# Editing a nanobody against the pyocin activator protein PrtN

Our target was the pyocin activator protein PrtN from Xanthomonadales.

Target sequence: MDQTRESALKARYGELLSLADLAGVLRYPSVQAIQKARLRGALGLPMFQIPGRRGWLATARAVATYLEDLDTKSNRAMATDEFR

Starting nanobody, numbered sequentially along the chain: EVQLVESGGGVVQPGGSLRLSCVASRITPWSDVYAWYRQTPGNQRDWLATIIDESIKIYADSVKGRFTVSRDNAKNTVYLQMNSLRPEDTALYYCRDEVYQYWGQGTLVTVSS

Predicted starting complex, target first:
Amino acid sequence: MDQTRESALKARYGELLSLADLAGVLRYPSVQAIQKARLRGALGLPMFQIPGRRGWLATARAVATYLEDLDTKSNRAMATDEFR
Amino acid sequence: EVQLVESGGGVVQPGGSLRLSCVASRITPWSDVYAWYRQTPGNQRDWLATIIDESIKIYADSVKGRFTVSRDNAKNTVYLQMNSLRPEDTALYYCRDEVYQYWGQGTLVTVSS
Repeated sequence: MDQTRESALKARYGELLSLADLAGVLRYPSVQAIQKARLRGALGLPMFQIPGRRGWLATARAVATYLEDLDTKSNRAMATDEFR
Repeated sequence: EVQLVESGGGVVQPGGSLRLSCVASRITPWSDVYAWYRQTPGNQRDWLATIIDESIKIYADSVKGRFTVSRDNAKNTVYLQMNSLRPEDTALYYCRDEVYQYWGQGTLVTVSS
């Protein structure tokens, strides 16, 4: 069911997203800001490098899953059923 | 935690073929990205191939056209098919989970007559 979000990311960015792409997707003010978040472990998105190439990458699938997980955690955190 | 175990190494003649396997011992899920490396004594590990999901496969120039990486997600296994082997392919071969940066212990490949 994440196919629509994954497909939209692929259509705009291709199969792999850079930190610059992710700054836009995740609304960081700059590449430097998201790089700092990555370095301190705050980003939480699975990322990797390809040898011989500088820069961190994530798959469109991983980004789609990450966004869906954020939605799920937000929905669970906002649920009121625990008060009962 | 993930533990990676390579197998399939051995002795082959030049021009021969060999398939290496890399099994992730924990079943949870789940790196989307694995790579193969090799190392000869006294040298740094050389990157050979990366597989991203089942479809994106990237190779070092030195092995392009001879080596093929693949994966079987049902078995948590990554493969390296090595064809047209040469004496300079003799090395200890490692797989690596590129997301979580876990290495396997390596499997030895020797190409000699």

Every structure and binding outcome you will meet here came from computer prediction, and none was measured.

## Design 1: positions 32, 53, 58 and 98

We began with four edits across the binder's loops: aspartate 32 to asparagine, aspartate 53 to proline, isoleucine 58 to valine and glutamate 98 to phenylalanine. Versus the starting design, this was probably a far weaker binder. Ile58 had packed on the target's Ile50, while the three acidic residues had only grazed the surface. The model could not place the variant reliably, so we could not single out a cause, and the start remained our reference.

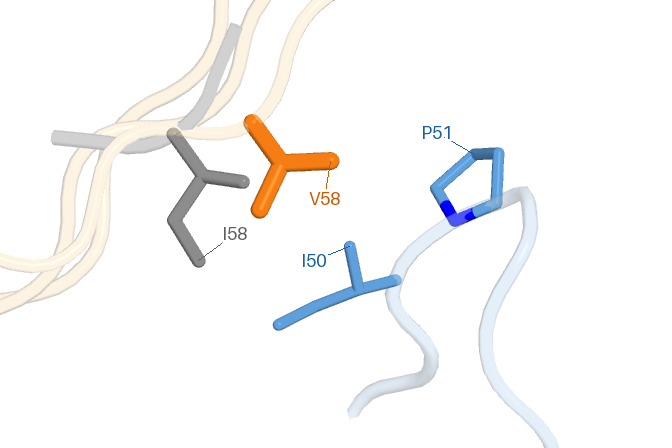
Isoleucine 58 to valine beside the target's Ile50 and Pro51, with the old side chain gray, the new one orange and target residues blue. The close-ups each come from a single predicted structure, whose polar contacts are dashed; a bond that most other predictions lack is treated as absent in the text.

## Design 2: position 30

Next came tryptophan 30 to arginine, in CDR1. In this variant, the predicted interaction with the target was strengthened. Trp30 had made no steady contact. Arg30 sat near the target's Arg61, a pairing of like charges, and the binder's Ile56 lost its packing on the target's Leu16. You would expect neither to help, so the contacts did not explain the gain. We carried Arg30 forward.

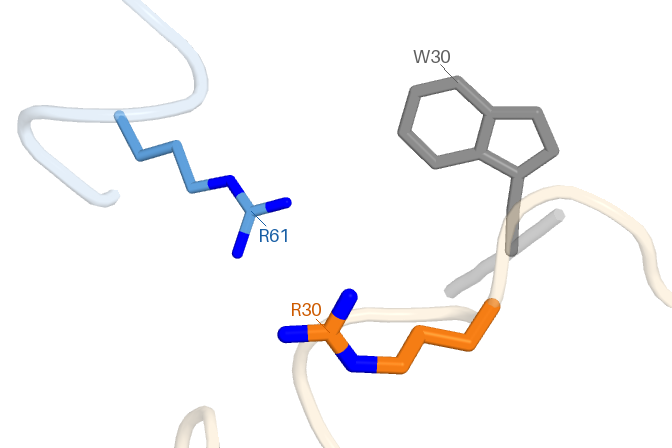
Tryptophan 30 to arginine, with the target's Arg61.

## Design 3: position 52

In CDR2, we changed isoleucine 52 to leucine. Relative to the best design so far, this made a much poorer predicted binder. Ile52 had packed on the target's Leu16 and Phe48, and with leucine no dependable pose emerged. These two side chains are the same size, but isoleucine branches closer to the backbone, so shape probably mattered here. Ile52 stayed.

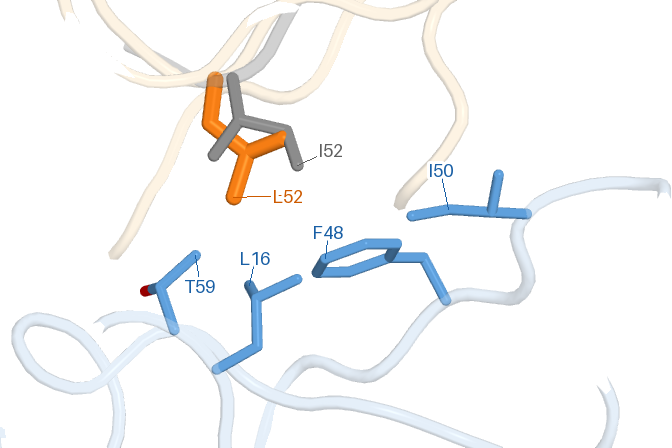
Isoleucine 52 to leucine, among the target's Leu16, Phe48, Ile50 and Thr59.

## Design 4: positions 30 and 99

We paired arginine 30 to tyrosine with valine 99 to tryptophan, in CDR3. The prediction placed the pair far below the best design so far. Val99 had rested on the target's Pro46, and the variant's position was too uncertain to show new contacts. Tryptophan may have been too bulky there, but the loss of Arg30 could also have contributed. We kept neither edit.

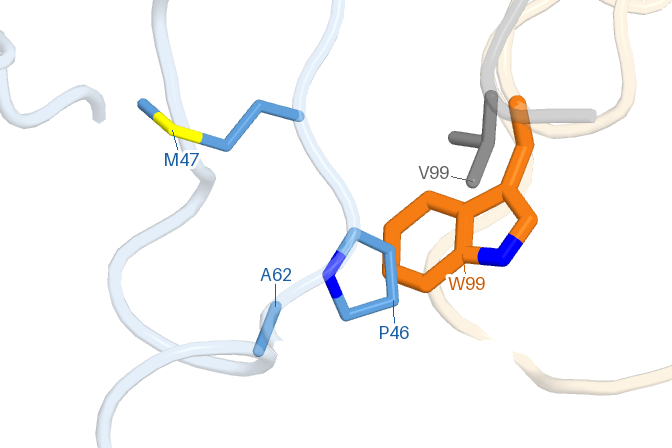
Valine 99 to tryptophan, near the target's Pro46, Met47 and Ala62.

## Design 5: position 58

Back in CDR2, we tried isoleucine 58 to threonine. With this edit, the target was expected to find the binder a much looser partner. Ile58 had made a hydrophobic contact with the target's Ile50, and the variant had no convincing pose. Threonine is shorter and polar, so it plausibly covered Ile50 less well. We retained isoleucine.

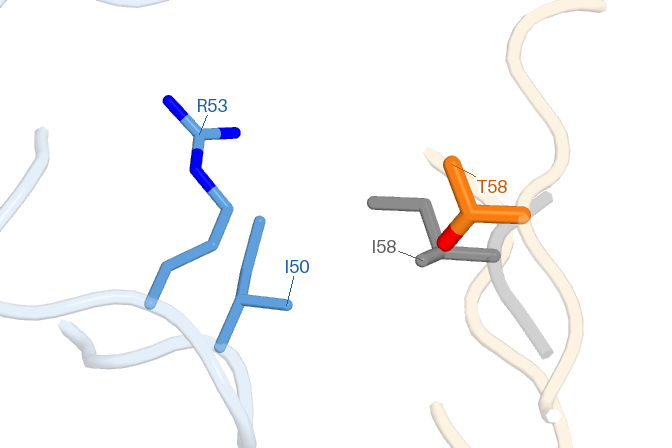
Isoleucine 58 to threonine, with the target's Ile50 and Arg53.

## Design 6: positions 30, 32, 53 and 99

Here we combined arginine 30 to leucine, aspartate 32 to asparagine, aspartate 53 to arginine and valine 99 to proline. Versus the best design so far, this was probably the weaker binder, and we set it aside. The binder's Asp53 had been forming a salt bridge with the target's Arg61, so arginine could have turned attraction into repulsion. With four edits and no trustworthy pose, that remained a guess.

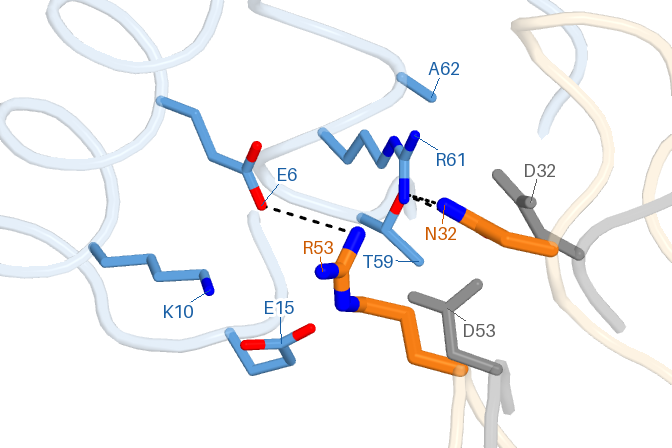
Aspartate 53 to arginine and aspartate 32 to asparagine, with target residues including Glu15, Thr59 and Arg61.

## Design 7: positions 30 and 58

We then introduced two aromatics, arginine 30 to tyrosine and isoleucine 58 to tryptophan. The computed interaction was weakened. Tyr30 packed on the target's Pro46, Ala62 and Thr65, while Trp58 kept the contact with Ile50 and reached the target's Arg53 too. Notice that added packing did not mean a better design; the contacts left this loss unexplained. Both edits were dropped.

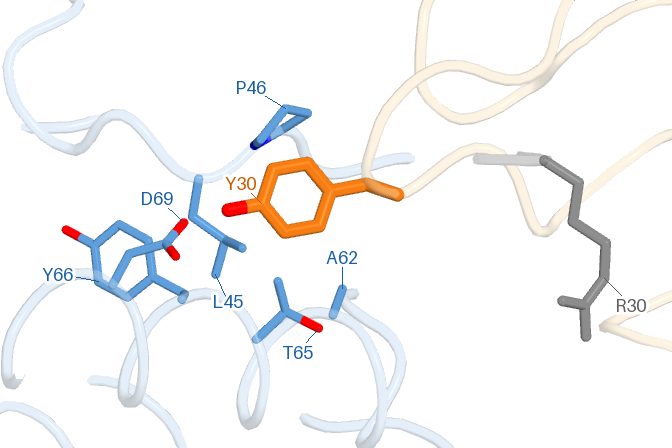
Arginine 30 to tyrosine near the target's Pro46, Ala62 and Thr65, with the old binder laid onto the new pose.

## Design 8: positions 30, 52, 53 and 98

This design carried arginine 30 to leucine, isoleucine 52 to phenylalanine, aspartate 53 to glutamate and glutamate 98 to aspartate. Together they made a much poorer predicted binder than the best design so far, which we kept. The model found no settled arrangement. The acidic swaps preserved charge but altered reach, and phenylalanine put a ring where Ile52 had met the target's Leu16 and Phe48. After design 3, position 52 was a reasonable suspect.

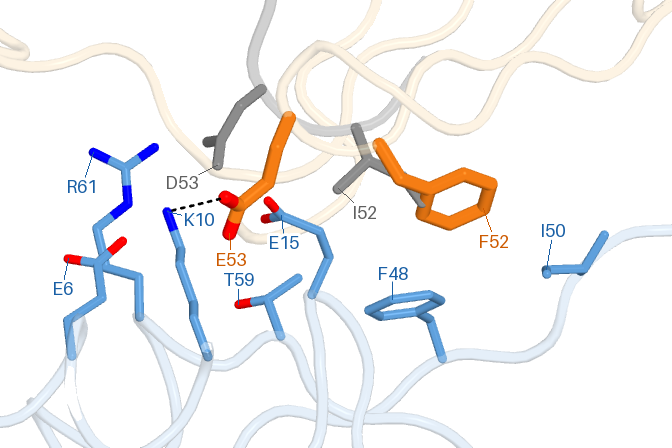
Isoleucine 52 to phenylalanine and aspartate 53 to glutamate, with target residues including Glu15, Phe48, Ile50 and Arg61.

## Design 9: position 56

Our next edit was isoleucine 56 to methionine, in CDR2. The prediction put it about level with the best design so far. Ile56 had packed on the target's Glu15, and the longer, flexible methionine reached Leu16 as well. The binder's Arg30 also no longer sat close to the target's Arg61. These seemingly helpful changes brought no clear gain, so Ile56 stayed.

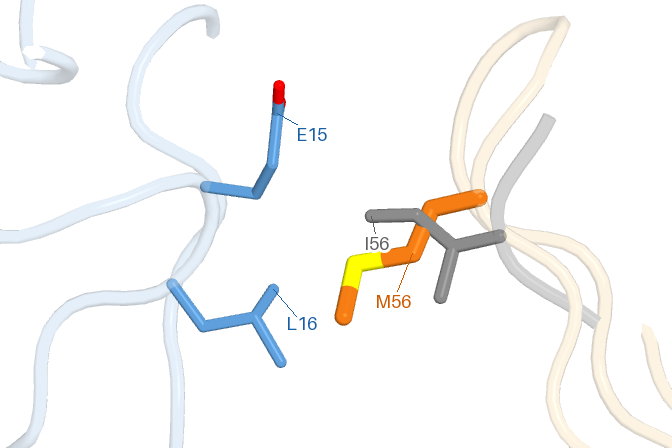
Isoleucine 56 to methionine, beside the target's Glu15 and Leu16.

## Design 10: positions 52, 98, 100 and 101

We combined isoleucine 52 to phenylalanine with three CDR3 edits: glutamate 98 to tryptophan, tyrosine 100 to glutamate and glutamine 101 to valine. The target was predicted to find this a far looser partner, and we discarded it. No reliable complex emerged. The three CDR3 residues had only brushed the target, whereas Ile52 had packed on its Leu16 and Phe48. Suspicion again fell on position 52, without isolating it.

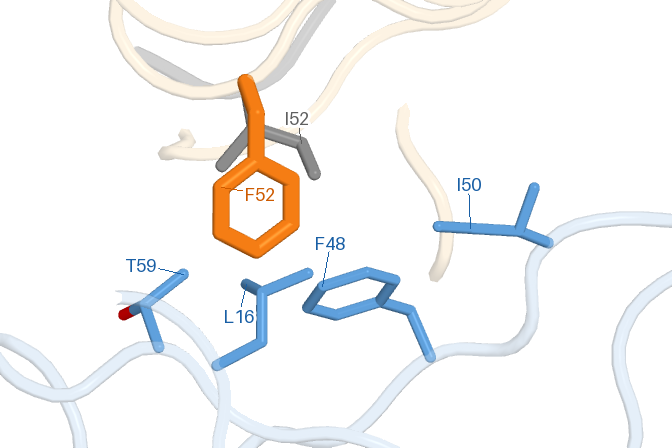
Isoleucine 52 to phenylalanine among the target's Leu16, Phe48, Ile50 and Thr59, with the variant laid onto the earlier design's pose.

## Design 11: position 53

Then we took a single CDR2 edit, aspartate 53 to tryptophan. Versus the best design so far, this was probably the weaker binder. The salt bridge to the target's Arg61 gave way to ring packing on the same residue, and the binder's Arg30 was no longer near it. Tryptophan can lie well against arginine, but here that apparently did not repay the lost charge pairing. We kept Asp53.

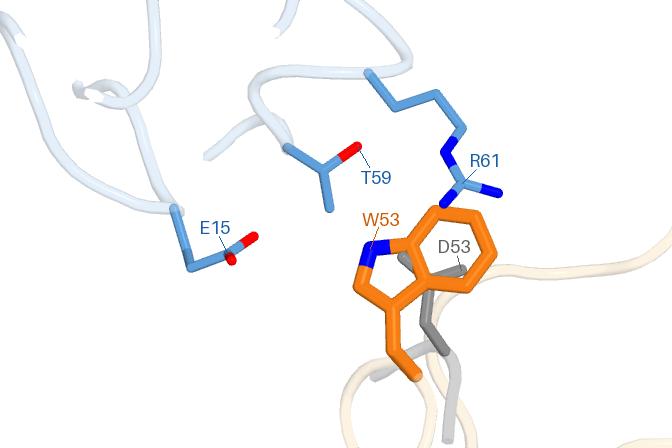
Aspartate 53 to tryptophan, with the target's Glu15, Thr59 and Arg61.

## Design 12: positions 29, 58, 99 and 101

The edits here were proline 29 to serine, isoleucine 58 to leucine, valine 99 to arginine and glutamine 101 to glutamate. The modelled interaction was greatly weakened, and none was kept. The binder's Pro29 and Gln101 had made little or no contact, while Ile58 and Val99 had packed on the target's Ile50 and Pro46. Disturbing both hydrophobic contacts may have been costly, although the pose was too doubtful to tell.

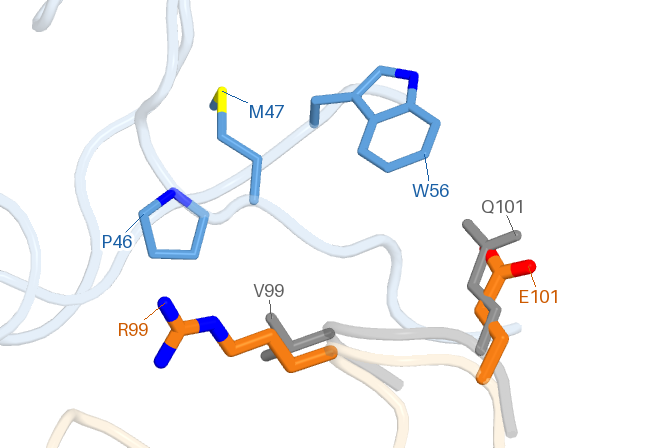
Valine 99 to arginine and glutamine 101 to glutamate, near the target's Pro46, Met47 and Trp56.

## Design 13: positions 30, 52, 53 and 100

We next made arginine 30 to isoleucine, isoleucine 52 to arginine, aspartate 53 to alanine and tyrosine 100 to methionine. Relative to the best design so far, these gave a poorer predicted binder, which we left behind.

The nanobody docked differently. Ile30 packed on the target's Gln49 and made a backbone-to-backbone hydrogen bond with it, Ala53 met the target's Leu39, and Met100 lay on its Phe48. Arg52 scarcely reached the surface. Losing both the hydrophobic side chain at 52 and the salt bridge from 53 may have undone the earlier pose.

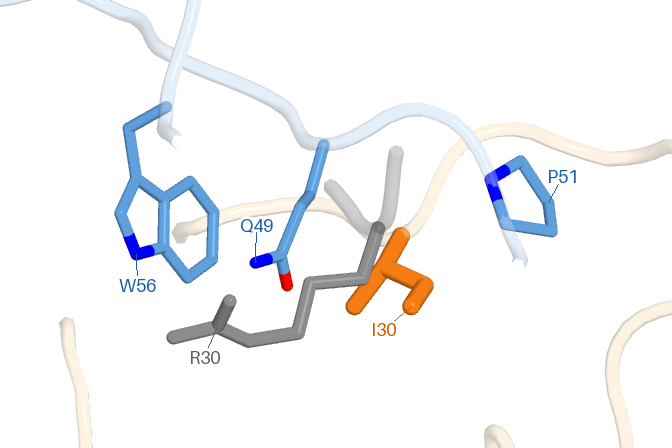
Arginine 30 to isoleucine near the target's Gln49, Pro51 and Trp56, with the old binder laid onto the new pose.

## Design 14: positions 52, 53, 58 and 99

This design brought together isoleucine 52 to valine, aspartate 53 to serine, isoleucine 58 to tyrosine and valine 99 to glutamate. The prediction placed it above the best design so far.

Val52, branched near the backbone like isoleucine, still packed on the target's Phe48. Tyr58 covered the target's Ile50 and extended to its Arg53. Ser53 gave up the salt bridge, so that pairing was evidently dispensable in this combination. Glu99 touched the region around the target's Pro46 only lightly, while the binder's Tyr100 now packed on that proline. We could credit no single edit, and all four went forward.

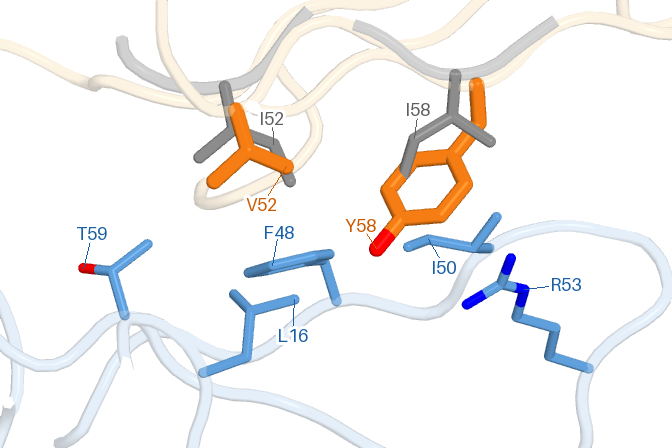
Isoleucine 52 to valine and isoleucine 58 to tyrosine, with the target's Leu16, Phe48, Ile50, Arg53 and Thr59.

## Design 15: positions 30, 33, 58 and 99

On that background, we tried arginine 30 to aspartate, valine 33 to tryptophan, tyrosine 58 to methionine and glutamate 99 to leucine. The target was expected to find this a much looser partner, and the model could not dock it with confidence. An aspartate near the target's Arg61 might have looked attractive. However, tryptophan could have crowded the spot where Val33 in CDR1 met the target's Phe48, and the ring at 58 was gone. We stayed with design 14.

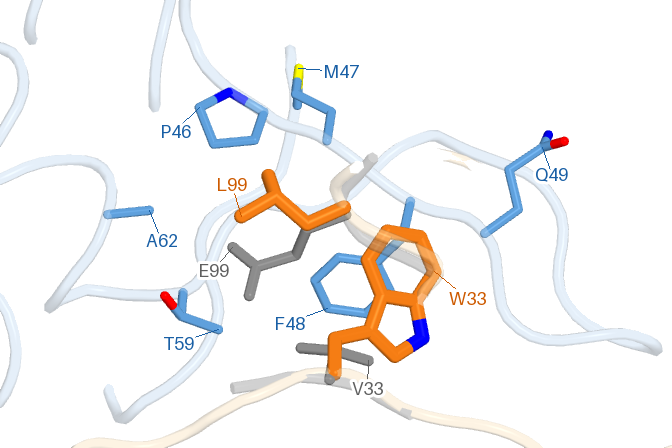
Valine 33 to tryptophan and glutamate 99 to leucine near the target's Pro46, Met47 and Phe48, with the variant laid onto the earlier design's pose.

## Design 16: positions 56 and 98

We paired isoleucine 56 to leucine with glutamate 98 to leucine. Versus the best design so far, this was probably the stronger binder, and we kept both edits.

Leu56 packed on the target's Leu16 as well as Glu15. Where Glu98 had skimmed the target's Phe48, Leu98 packed on it, a natural match for an aromatic ring. Glu99 joined it there, while Val52 lost that contact. Hydrogen bonds also appeared from the binder's Ser53 to the target's Glu15 and from Tyr58 to the target's Arg53. Since methionine 56 had reached Leu16 without benefit, Leu98 may have mattered more, but neither leucine was tested alone.

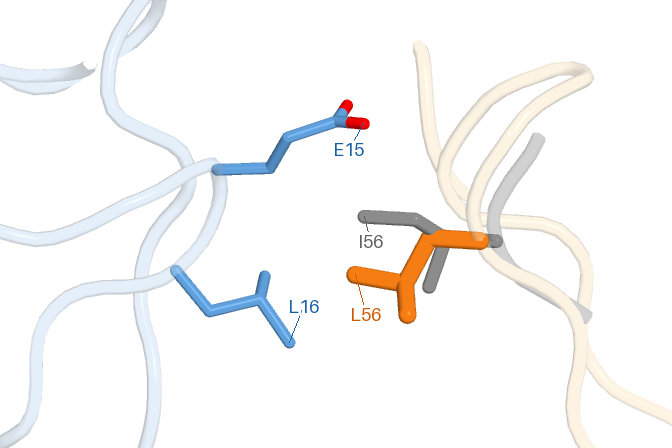
Isoleucine 56 to leucine, beside the target's Glu15 and Leu16.

## Design 17: position 52

Now we tested valine 52 to phenylalanine by itself. The predicted interaction was greatly weakened. Val52 had been packing on the target's Leu16; the ring lay against Glu15 and Thr59 instead, and the binder's Ser53 lost its hydrogen bond to Glu15. Phenylalanine seemed too large for valine's place and apparently disturbed its neighbor. Valine stayed.

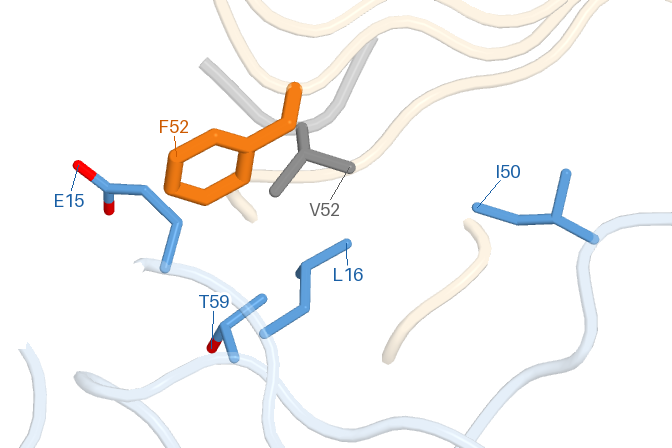
Valine 52 to phenylalanine, among the target's Glu15, Leu16, Ile50 and Thr59.

## Design 18: positions 52 and 98

We followed with valine 52 to tryptophan and leucine 98 to isoleucine. Relative to the best design so far, these made a far poorer predicted binder, with no credible pose, and both were dropped. The old side chains had packed on the target's Leu16 and Phe48, respectively. A still larger ring at 52 fitted our crowding explanation, though the changed branching at 98 could have contributed.

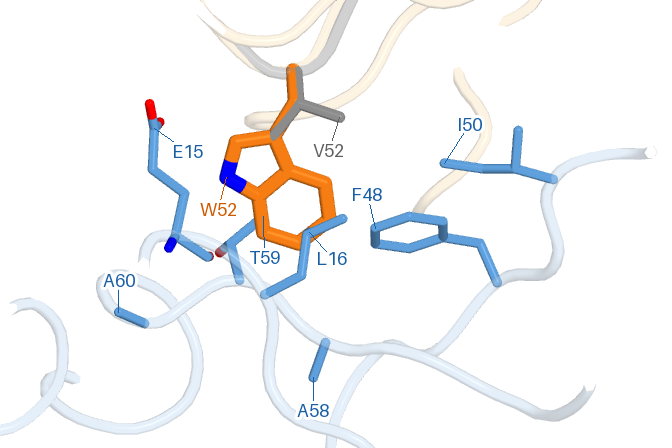
Valine 52 to tryptophan near the target's Glu15, Leu16, Phe48 and Thr59, with the variant laid onto the earlier design's pose.

## Design 19: positions 30, 32, 52 and 98

Here the edits were arginine 30 to methionine, aspartate 32 to arginine, valine 52 to methionine and leucine 98 to lysine. The prediction placed this design far below the best design so far, and we kept none of them. The binder's Asp32 had been forming a salt bridge with the target's Arg61, so arginine risked repulsion. Lysine put a charge where leucine had met the target's Phe48, and methionine removed the branching at 52. Without a firm pose, we could not separate these effects.

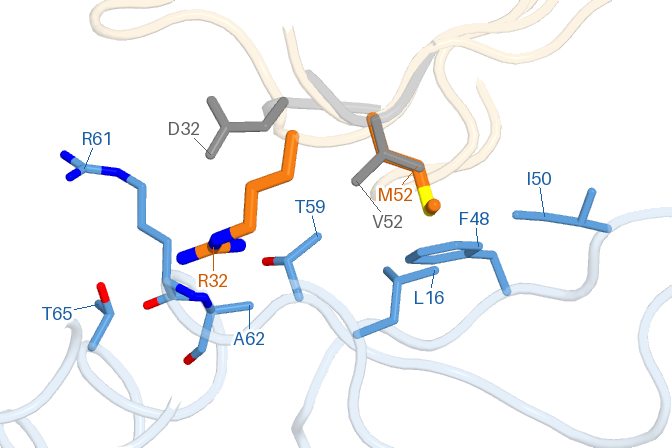
Valine 52 to methionine and aspartate 32 to arginine near the target's Leu16, Phe48 and Arg61, with the variant laid onto the earlier design's pose.

## What this target wants from a binder

The best design overall was design 16, which combined Arg30, Val52, Ser53, Leu56, Tyr58, Leu98 and Glu99. It was predicted to bind far better than the start, with moderate confidence in the modelled interface.

Final sequence: EVQLVESGGGVVQPGGSLRLSCVASRITPRSDVYAWYRQTPGNQRDWLATIVSESLKYYADSVKGRFTVSRDNAKNTVYLQMNSLRPEDTALYYCRDLEYQYWGQGTLVTVSS

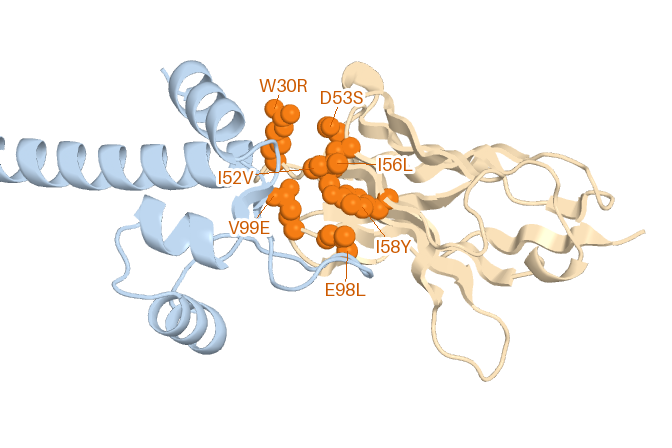
The whole final complex, with the target pale blue, the binder pale orange and the side chains that differ from the start as orange spheres.

So what should you take away? The predictions favored hydrophobic cover for the target's Leu16, Pro46, Phe48, Ile50 and Pro51. The binder's Val52 and Leu56 met Leu16, Val33 and Leu98 met Phe48, and Glu99 and Tyr100 lay on Pro46. Thr50 and Tyr58 covered Ile50, and the framework's Trp47 rested on Pro51.

Around that patch, the favored design offered polar partners: Asp32 for the target's Arg61, a small hydroxyl side chain at 53 for its Glu15, and tyrosine at 58 for its Arg53. Most of these preferences came from combined edits or unchanged residues, so treat them as a set. Arginine at 30 helped on its own, for reasons the contacts never revealed.

The predictions argued most clearly for a compact hydrophobic residue branched near the backbone at 52, either valine or isoleucine. They argued against leucine or phenylalanine there, threonine at 58 and tryptophan at 53, each of which lowered predicted binding by itself. Side-chain fit appeared to matter more to this target than added bulk.